The target is the DNA sulfur modification protein DndE from Salinibacter ruber.

Target sequence: MNFRRMRFTEDISKKLGLLKGRTGITPNILCRIGFCMSVETPSIPDPNEFAERGDREIDRPVLLGTYDPLFVAMIKERCKRDELNATGDELYEHFRAHVHRGVALLYKRVKDLPDMKHLMPDPERVPETADE

Starting minibinder sequence: MKKISKKVMKRLRKVIFLMQIPVDIEKVKDPEDKEKLYELAAEFLKILAELFAAIGNEEKTEEEVIELLDRAEKAGKKLIKAYKKIIEKEEKKN

Backbone model:
């Protein structure tokens, strides 16, 4: 799979910002969750729906982290199920389509929830048994 | 909070905390340990996808979401515990 950084459509970039604001989860992790949701969805996302290249970029090491080989395996397996013989740059376009569709799916699930900002734990504290 | 109870929110907060703990599988030298960590990571990611698909889905019951939260917490803790043991083992060897 050939890419160094992912550029996002303006629409998905906006959803990533809104999701971060609501959940406190960083865009790279939101993309990972969204991708997993997308590959479990039966329909095939169309890369042409996400053809725009907006201003938000996430470098591959930040986007995938230590899970990079796992995401490569997941997109290869999904494309095989979809009977798509994608390699190199074409495999990346399908991977990117799943990330974009996945963020849209995640946004749909989360957008109507009340203030999810309280989902981010204090990184230095373990909450005790609080009464409230 | 339309469908999310305080109980679900508290559990979801724990799962999100586990997601943020760094796990650097590529720094693991032993190939068998590396493969085990990738298997645990794949399981954790799959359960997370099911959980986030269920959250806010009006067709899902609170019991179904709590079951996914339990599975996600167990999978996340298992990954992190295995990682810490493997890294500790490797630091003592060389």
């Amino acid at each position: 799979m050939n890419f160094r950084r992912m550029r996002f459509t303006e629409d998905i970039s906006k959803k990533l910002g809104l999701l971060k604001g609501r959940t406190g989860i960083t865009p790279n992790i939101l993309c990972r969750i969204g991708f997993c949701m997308s590959v479990e969805t039966p329909s095939i996302p169309d890369p042409n729906e996400f053809a725009e290249r907006g201003d938000r970029e996430i470098d591959r090491p930040v986007l995938l982290g230590t899970y990079d080989p796992l995401f490569v395996a997941m997109i290869k397996e999904r494309c095989k199920r979809d009977e798509l013989n994608a390699t190199g740059d074409e495999l990346y376009e399908h991977f990117r389509a799943h990330v974009h569709r996945g963020v849209a799916l995640l946004y749909k699930r989360v957008k109507d929830l009340p203030d999810m900002k309280h989902l981010m734990p204090d990184p230095e504290r373990v909450p005790e048994t609080a009464d409230e | 909070m339309k469908k999310i109870s305080k109980k679900v929110m508290k559990r979801l907060r724990k799962v999100i905390f586990l997601m943020q703990i760094p796990v650097d599988i590529e720094k693991v030298k032993d190939p068998e340990d590396k493969e085990k960590l990738y298997e645990l990571a794949a399981e954790f990611l799959k359960i997370l996808a099911e959980l986030f698909a269920a959250i806010g889905n009006e067709e899902k019951t609170e019991e179904e979401v709590i079951e996914l939260l339990d599975r996600a917490e167990k999978a996340g803790k298992k990954l992190i515990k295995a990682y810490k043991k493997i890294i500790e083992k490797e630091e003592k060897k060389n």

All structures and binding effects here are predictions rather than measurements, and they may be mistaken.

## Mutant 1

Gly56 to Ala with Glu73 to Arg is inferior to the starting design by the score. Binder Gly56 only grazes target Arg109, and Glu73 has no steady partner on the target. The mutant cannot be placed reliably, and the old contacts do not explain the decline. The starting design remains the parent sequence.

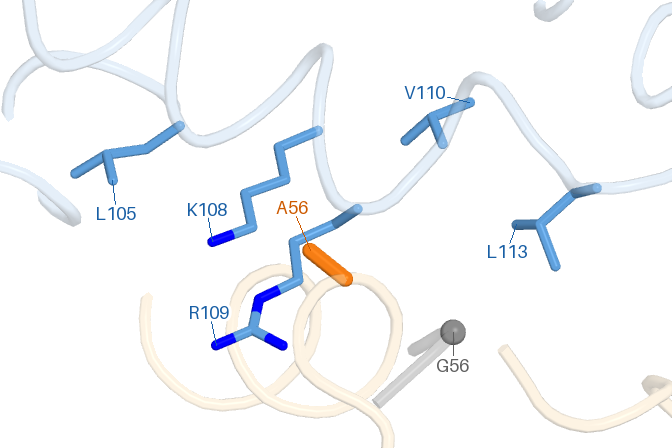
Gly56 to Ala, laid onto the parent's pose near target Lys108, Arg109 and Leu113, with the old side chain gray, the new one orange and target residues blue. Each close-up shows one of several predicted models, with close polar atoms joined by dashes; a bond that most other predictions lack is treated as absent in the text.

## Mutant 2

Combining Tyr38 to Lys with Ala49 to Asp gives a far inferior mutant, with no dependable pose. In the parent sequence, Tyr38 rests against target Pro69 and Ala49 against target Cys36. Both replacements bring charge to largely nonpolar contacts, and the cost of stripping water from a charged group could make either harmful.

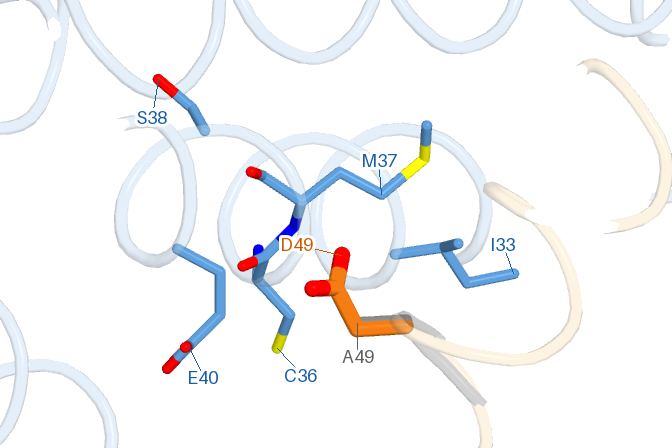
Ala49 to Asp, overlaid on the parent's pose beside target Ile33, Cys36 and Glu40.

## Mutant 3

Leu12 to Glu, Arg13 to Asn, Ile25 to Ala and Ala53 to Val are together much inferior by the score. Binder Leu12 has no consistent target contact, and the other three positions only brush the surface. The mutant's placement is uncertain. Losing the hydrophobic Leu12 and Ile25 might disturb the binder's own fold, but the contacts cannot settle that.

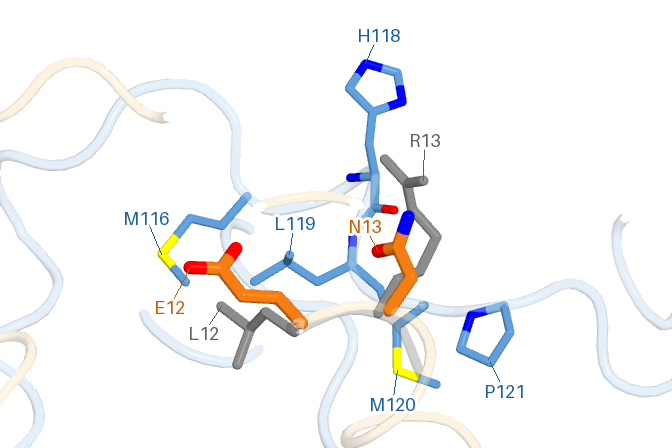
Arg13 to Asn and Leu12 to Glu, laid onto the parent's pose near target His118, Leu119 and Pro121.

## Mutant 4

With Lys2 to Leu and Asp24 to Ser, the result is far inferior. Both are binder loop positions: Lys2 makes no lasting target contact, while Asp24 lies against target Thr66. No convincing complex emerges. Serine may alter the loop that meets Thr66, although the two replacements cannot be told apart here.

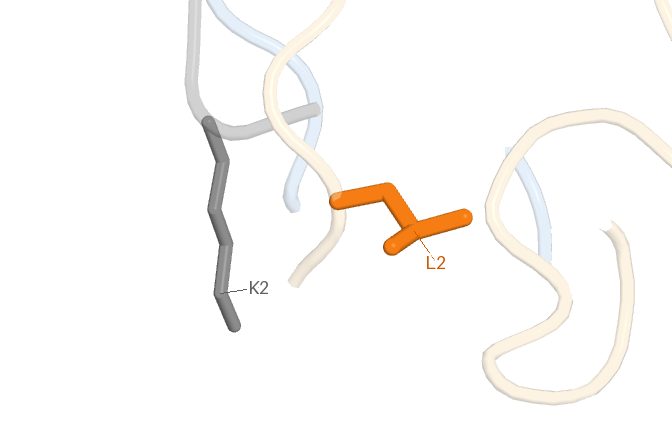
Lys2 to Leu on the parent's pose, with no target residue close enough to draw.

## Mutant 5

By the score, Lys2 to Tyr, Met19 to Leu and Ala42 to Ile make an inferior mutant. Binder Met19 originally meets target Ile33, and Ala42 meets target Leu70. Their replacements stay hydrophobic but add branching, so shape may be the problem. With the new pose unresolved, that remains a guess.

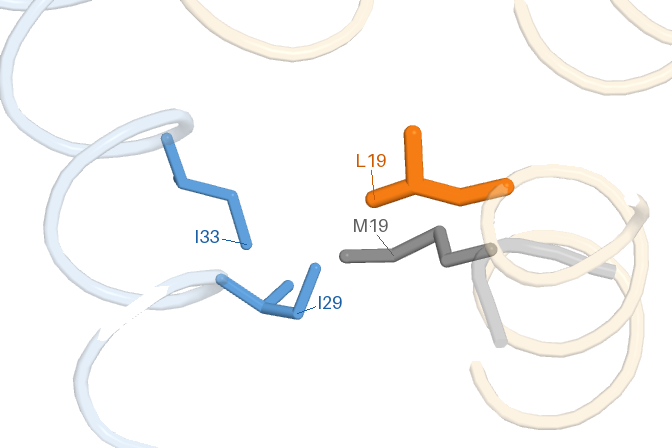
Met19 to Leu beside target Ile29 and Ile33.

## Mutant 6

Ile16 to Val, Ala53 to Leu, Glu73 to Arg and Leu79 to Gln together prove superior by the score. Binder Val16 keeps the contact with target Ile25 and adds Met120. Where Ala53 hardly reached target Met37, Leu53 presses against it and also makes a backbone hydrogen bond with target Arg109. Binder positions 73 and 79 still have little or no contact.

The pose shifts as well, bringing binder Met9, Leu45 and Lys77 against target Met116, Cys36 and Ala130, respectively. The gain may therefore reflect the overall fit. All four replacements enter the parent sequence.

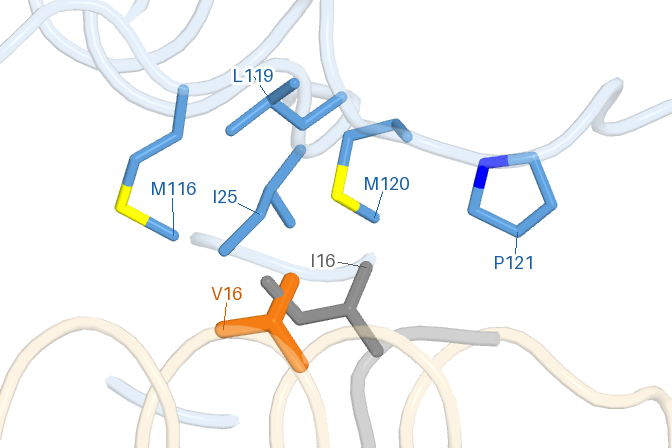
Ile16 to Val near target Ile25, Met116 and Met120.

## Mutant 7

The set Tyr38 to Ile, Leu53 to Ala, Gly56 to Ala and Asn57 to Lys is far inferior to the new parent sequence. There, binder Tyr38 both leans on target Pro69 and hydrogen-bonds to the backbone of target Thr66, a bond an isoleucine side chain cannot make. Binder Lys57 could also repel the nearby target Arg109. Both explanations are tentative, since the mutant has no reliable pose.

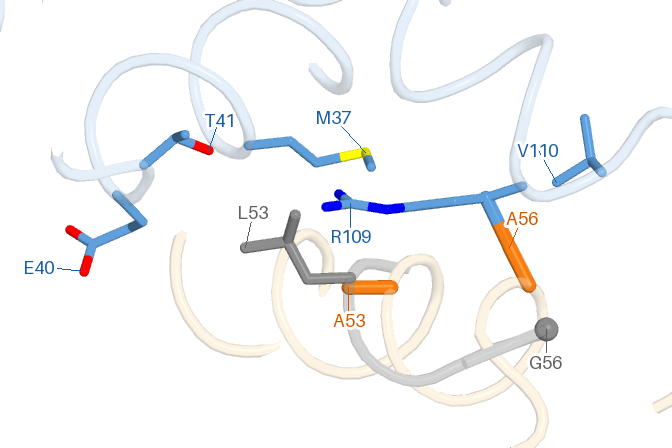
Leu53 to Ala and Gly56 to Ala near target Met37, Glu40 and Arg109.

## Mutant 8

Lys6 to Glu, Arg13 to Phe and Leu53 to Gly yield a superior mutant. On the binder's first helix, Arg13 rested only on target Leu119, whereas Phe13 nestles among target Thr23, Ile25, Met116, Leu119 and Met120. This mostly nonpolar patch plausibly suits an aromatic ring better than a charge.

Binder Glu6 has no steady contact, and Gly53 gives up most of the packing against target Met37, so a large residue at 53 appears dispensable. Binder Met1, Lys2 and Ile4 now engage target Arg109, while a few contacts disappear, including the hydrogen bond from binder Tyr38. All three replacements are carried forward.

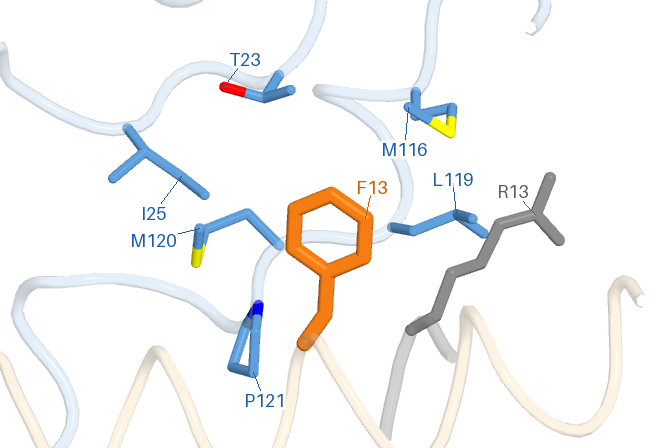
Arg13 to Phe among target Thr23, Ile25, Met116, Leu119 and Met120.

## Mutant 9

Introducing Val16 to Pro, Ala41 to Ser and Phe52 to Leu leaves the design greatly inferior by the score. In the parent sequence, Val16 contacts target Ile25 and Ile33, Ala41 contacts target Tyr67, and Phe52 covers target Ile33, Cys36 and Met37. The new arrangement is uncertain. Proline could distort the first helix, serine adds polarity, and leucine offers less surface than phenylalanine.

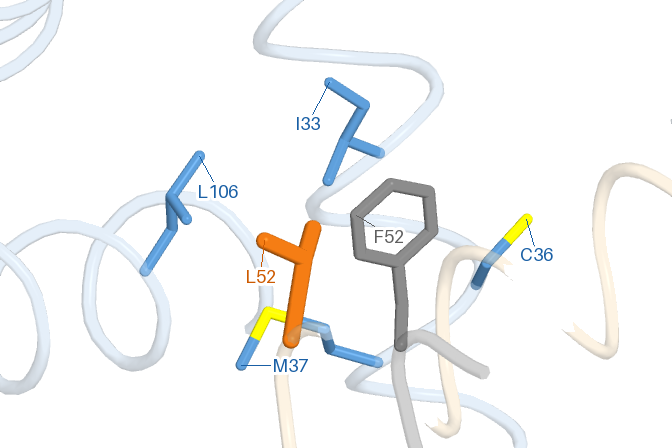
Phe52 to Leu beside target Ile33, Cys36 and Met37.

## Mutant 10

Met9 to Val paired with Met19 to Trp is superior by the score. Binder Met19 touched only target Ile33, but Trp19 spans target Arg32, Ile33, Tyr67 and Phe71. Its broad indole ring probably helps by bridging two helical segments of the target. Binder position 9 keeps target Met116 while trading Leu113 for Leu119, and may contribute too. Both replacements join the parent sequence.

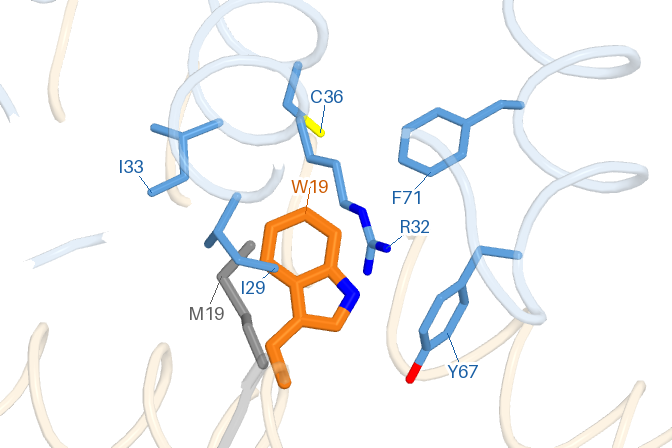
Met19 to Trp among target Arg32, Ile33, Tyr67 and Phe71.

## Mutant 11

Ile4 to Val, Val9 to Met, Phe13 to Arg and Phe17 to Lys come out far inferior. All four binder positions touch the target in the parent sequence, with Phe13 in its nonpolar patch and Phe17 against target Pro121 and Pro127. Exchanging two rings for positive charges is a likely cause, though no trustworthy pose is available to confirm it.

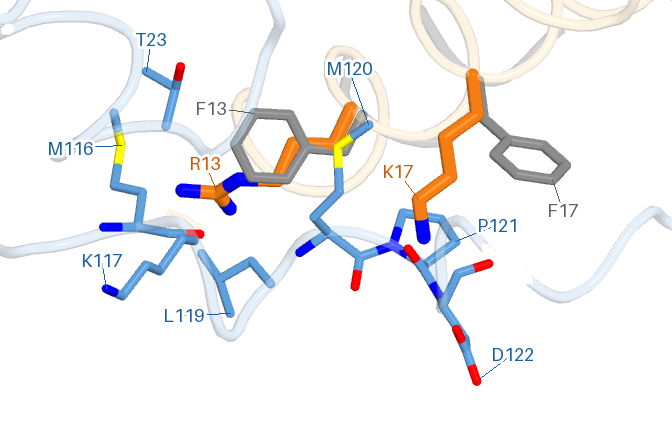
Phe13 to Arg and Phe17 to Lys, overlaid on the parent's pose near target Met116, Leu119, Met120 and Pro121.

## Mutant 12

The score puts Phe17 to Tyr plus Phe44 to Arg as much inferior. Binder Tyr17 retains both proline contacts and adds packing and a hydrogen bond to the backbone of target Arg125. Position 44 only skims target Tyr67 either way. Elsewhere, binder Met1 and Lys2 lose their bonds to target Arg109, and Trp19 loses target Ile33. Arg44 may unsettle the binder's own packing, but neither replacement is tested alone.

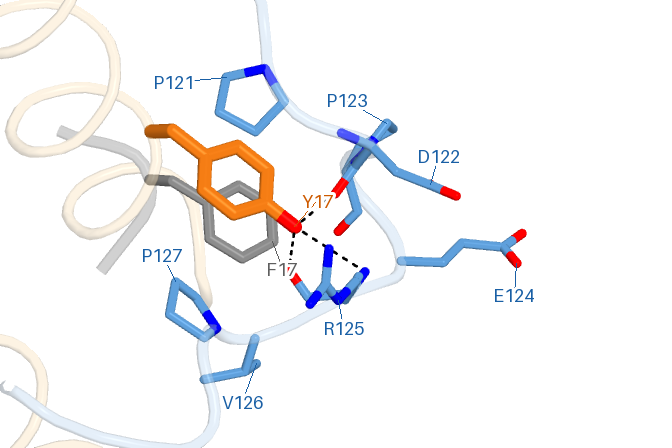
Phe17 to Tyr beside target Pro121, Arg125 and Pro127.

## Mutant 13

Trp19 to Met, Glu58 to Lys and Gln79 to Leu produce a far inferior mutant. Binder Met19 keeps only target Ile33, consistent with the larger ring being valuable. However, Leu79 also loses the hydrogen bond to target Tyr67 that Gln79 makes in the current parent sequence, so the cause may be shared. Binder Lys58 finds no steady partner.

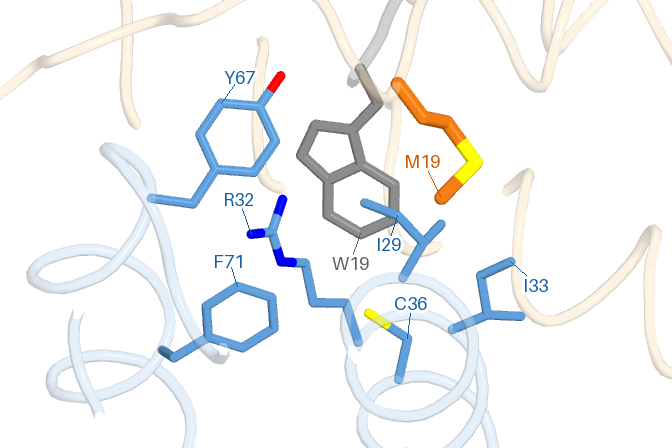
Trp19 to Met near target Arg32, Ile33, Tyr67 and Phe71.

## Mutant 14

Val16 to Ile, Gln20 to Glu and Glu58 to Lys are about level with the parent sequence by the score. Binder position 16 switches from target Ile25 to Ile33, and position 20 stays on target Ile29. Binder Lys58 now lies against target Arg109 and forms a salt bridge with Asp112, but sits near the target's positive Lys111, so attraction and repulsion may cancel. None of these replacements is kept.

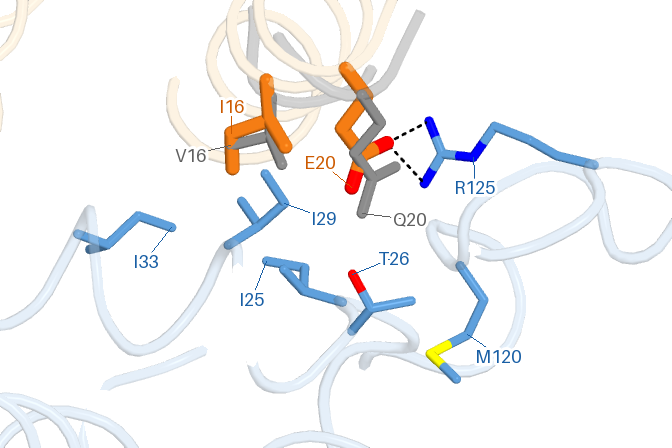
Gln20 to Glu and Val16 to Ile near target Ile25, Ile29 and Ile33.

## Mutant 15

Taken together, Glu6 to Gln, Phe13 to Arg, Leu45 to Ile and Lys81 to Tyr are far inferior. Binder Arg13 hydrogen-bonds to the backbone of target Asp115 but retains only Leu119 from the phenylalanine's patch. Binder Tyr81 contacts target Thr129 and Ala130 at the expense of a salt bridge with Asp131. These losses seem likelier causes than binder Ile45, which keeps the same partners, or Gln6, which moves from target Leu119 to Pro114.

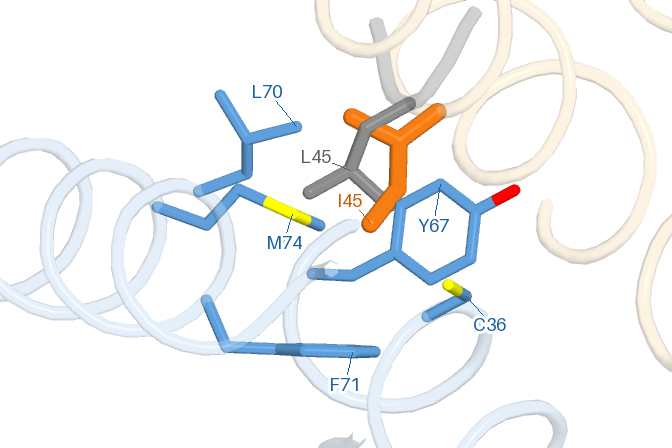
Leu45 to Ile against target Tyr67, Leu70, Phe71 and Met74.

## Mutant 16

Met1 to Arg with Lys77 to Arg is inferior by a wide margin. Binder Met1 makes a backbone hydrogen bond with target Arg109, while Lys77 lies along target Ala130 and Asp131 and bonds to the Ala130 backbone. Arginine could in principle preserve these interactions, and without a credible mutant pose the drop is unexplained.

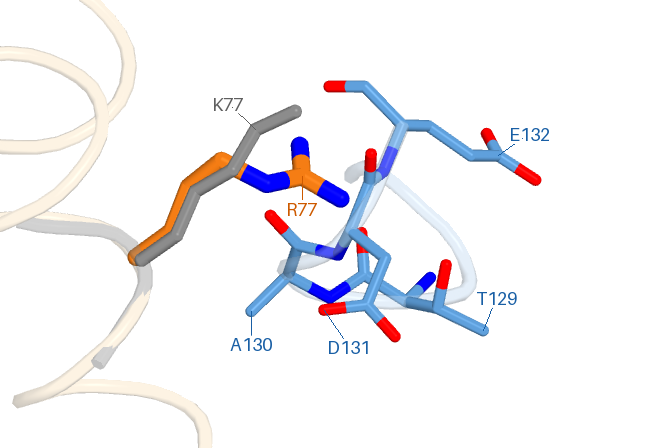
Lys77 to Arg, laid onto the parent's pose near target Ala130, Asp131 and Glu132.

## The best design

Mutant 10 is the best overall, far superior to the start by the score and with a confidently predicted interface. It carries Lys6 to Glu, Met9 to Val, Arg13 to Phe, Ile16 to Val, Met19 to Trp, Ala53 to Gly, Glu73 to Arg and Leu79 to Gln.

Final sequence: MKKISEKVVKRLFKVVFLWQIPVDIEKVKDPEDKEKLYELAAEFLKILAELFGAIGNEEKTEEEVIELLDRARKAGKKQIKAYKKIIEKEEKKN

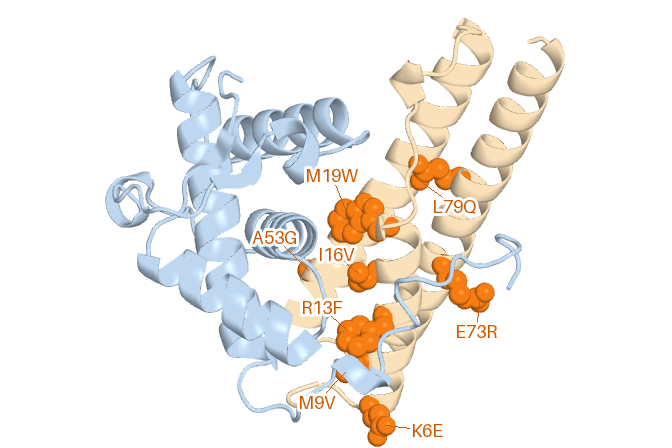
The final complex, with the target pale blue, the binder pale orange and side chains that differ from the start as orange spheres.

## What this target wants

The predictions favor large aromatic residues on the binder's first helix: Phe13 in the patch around target Ile25, Met116 and Met120, and Trp19 between target Ile33, Tyr67 and Phe71. Each arrives in a superior mutant and every reversal is far inferior, although other replacements always accompany them.

Around these, the favored binder keeps aliphatic residues at 9, 16 and 45, rings at 17, 38 and 52, and small alanines at 41, 42 and 49. Polar contacts complete the modelled interface, with the binder's N-terminus at target Arg109, Gln79 at target Tyr67, and Lys77 and Lys81 along the target's acidic tail.

The predictions argue, more tentatively, against charge at binder positions 13, 17, 38 and 49, proline within the first helix, and loss of hydrophobic residues such as Leu12 and Phe44 that may support the binder's fold.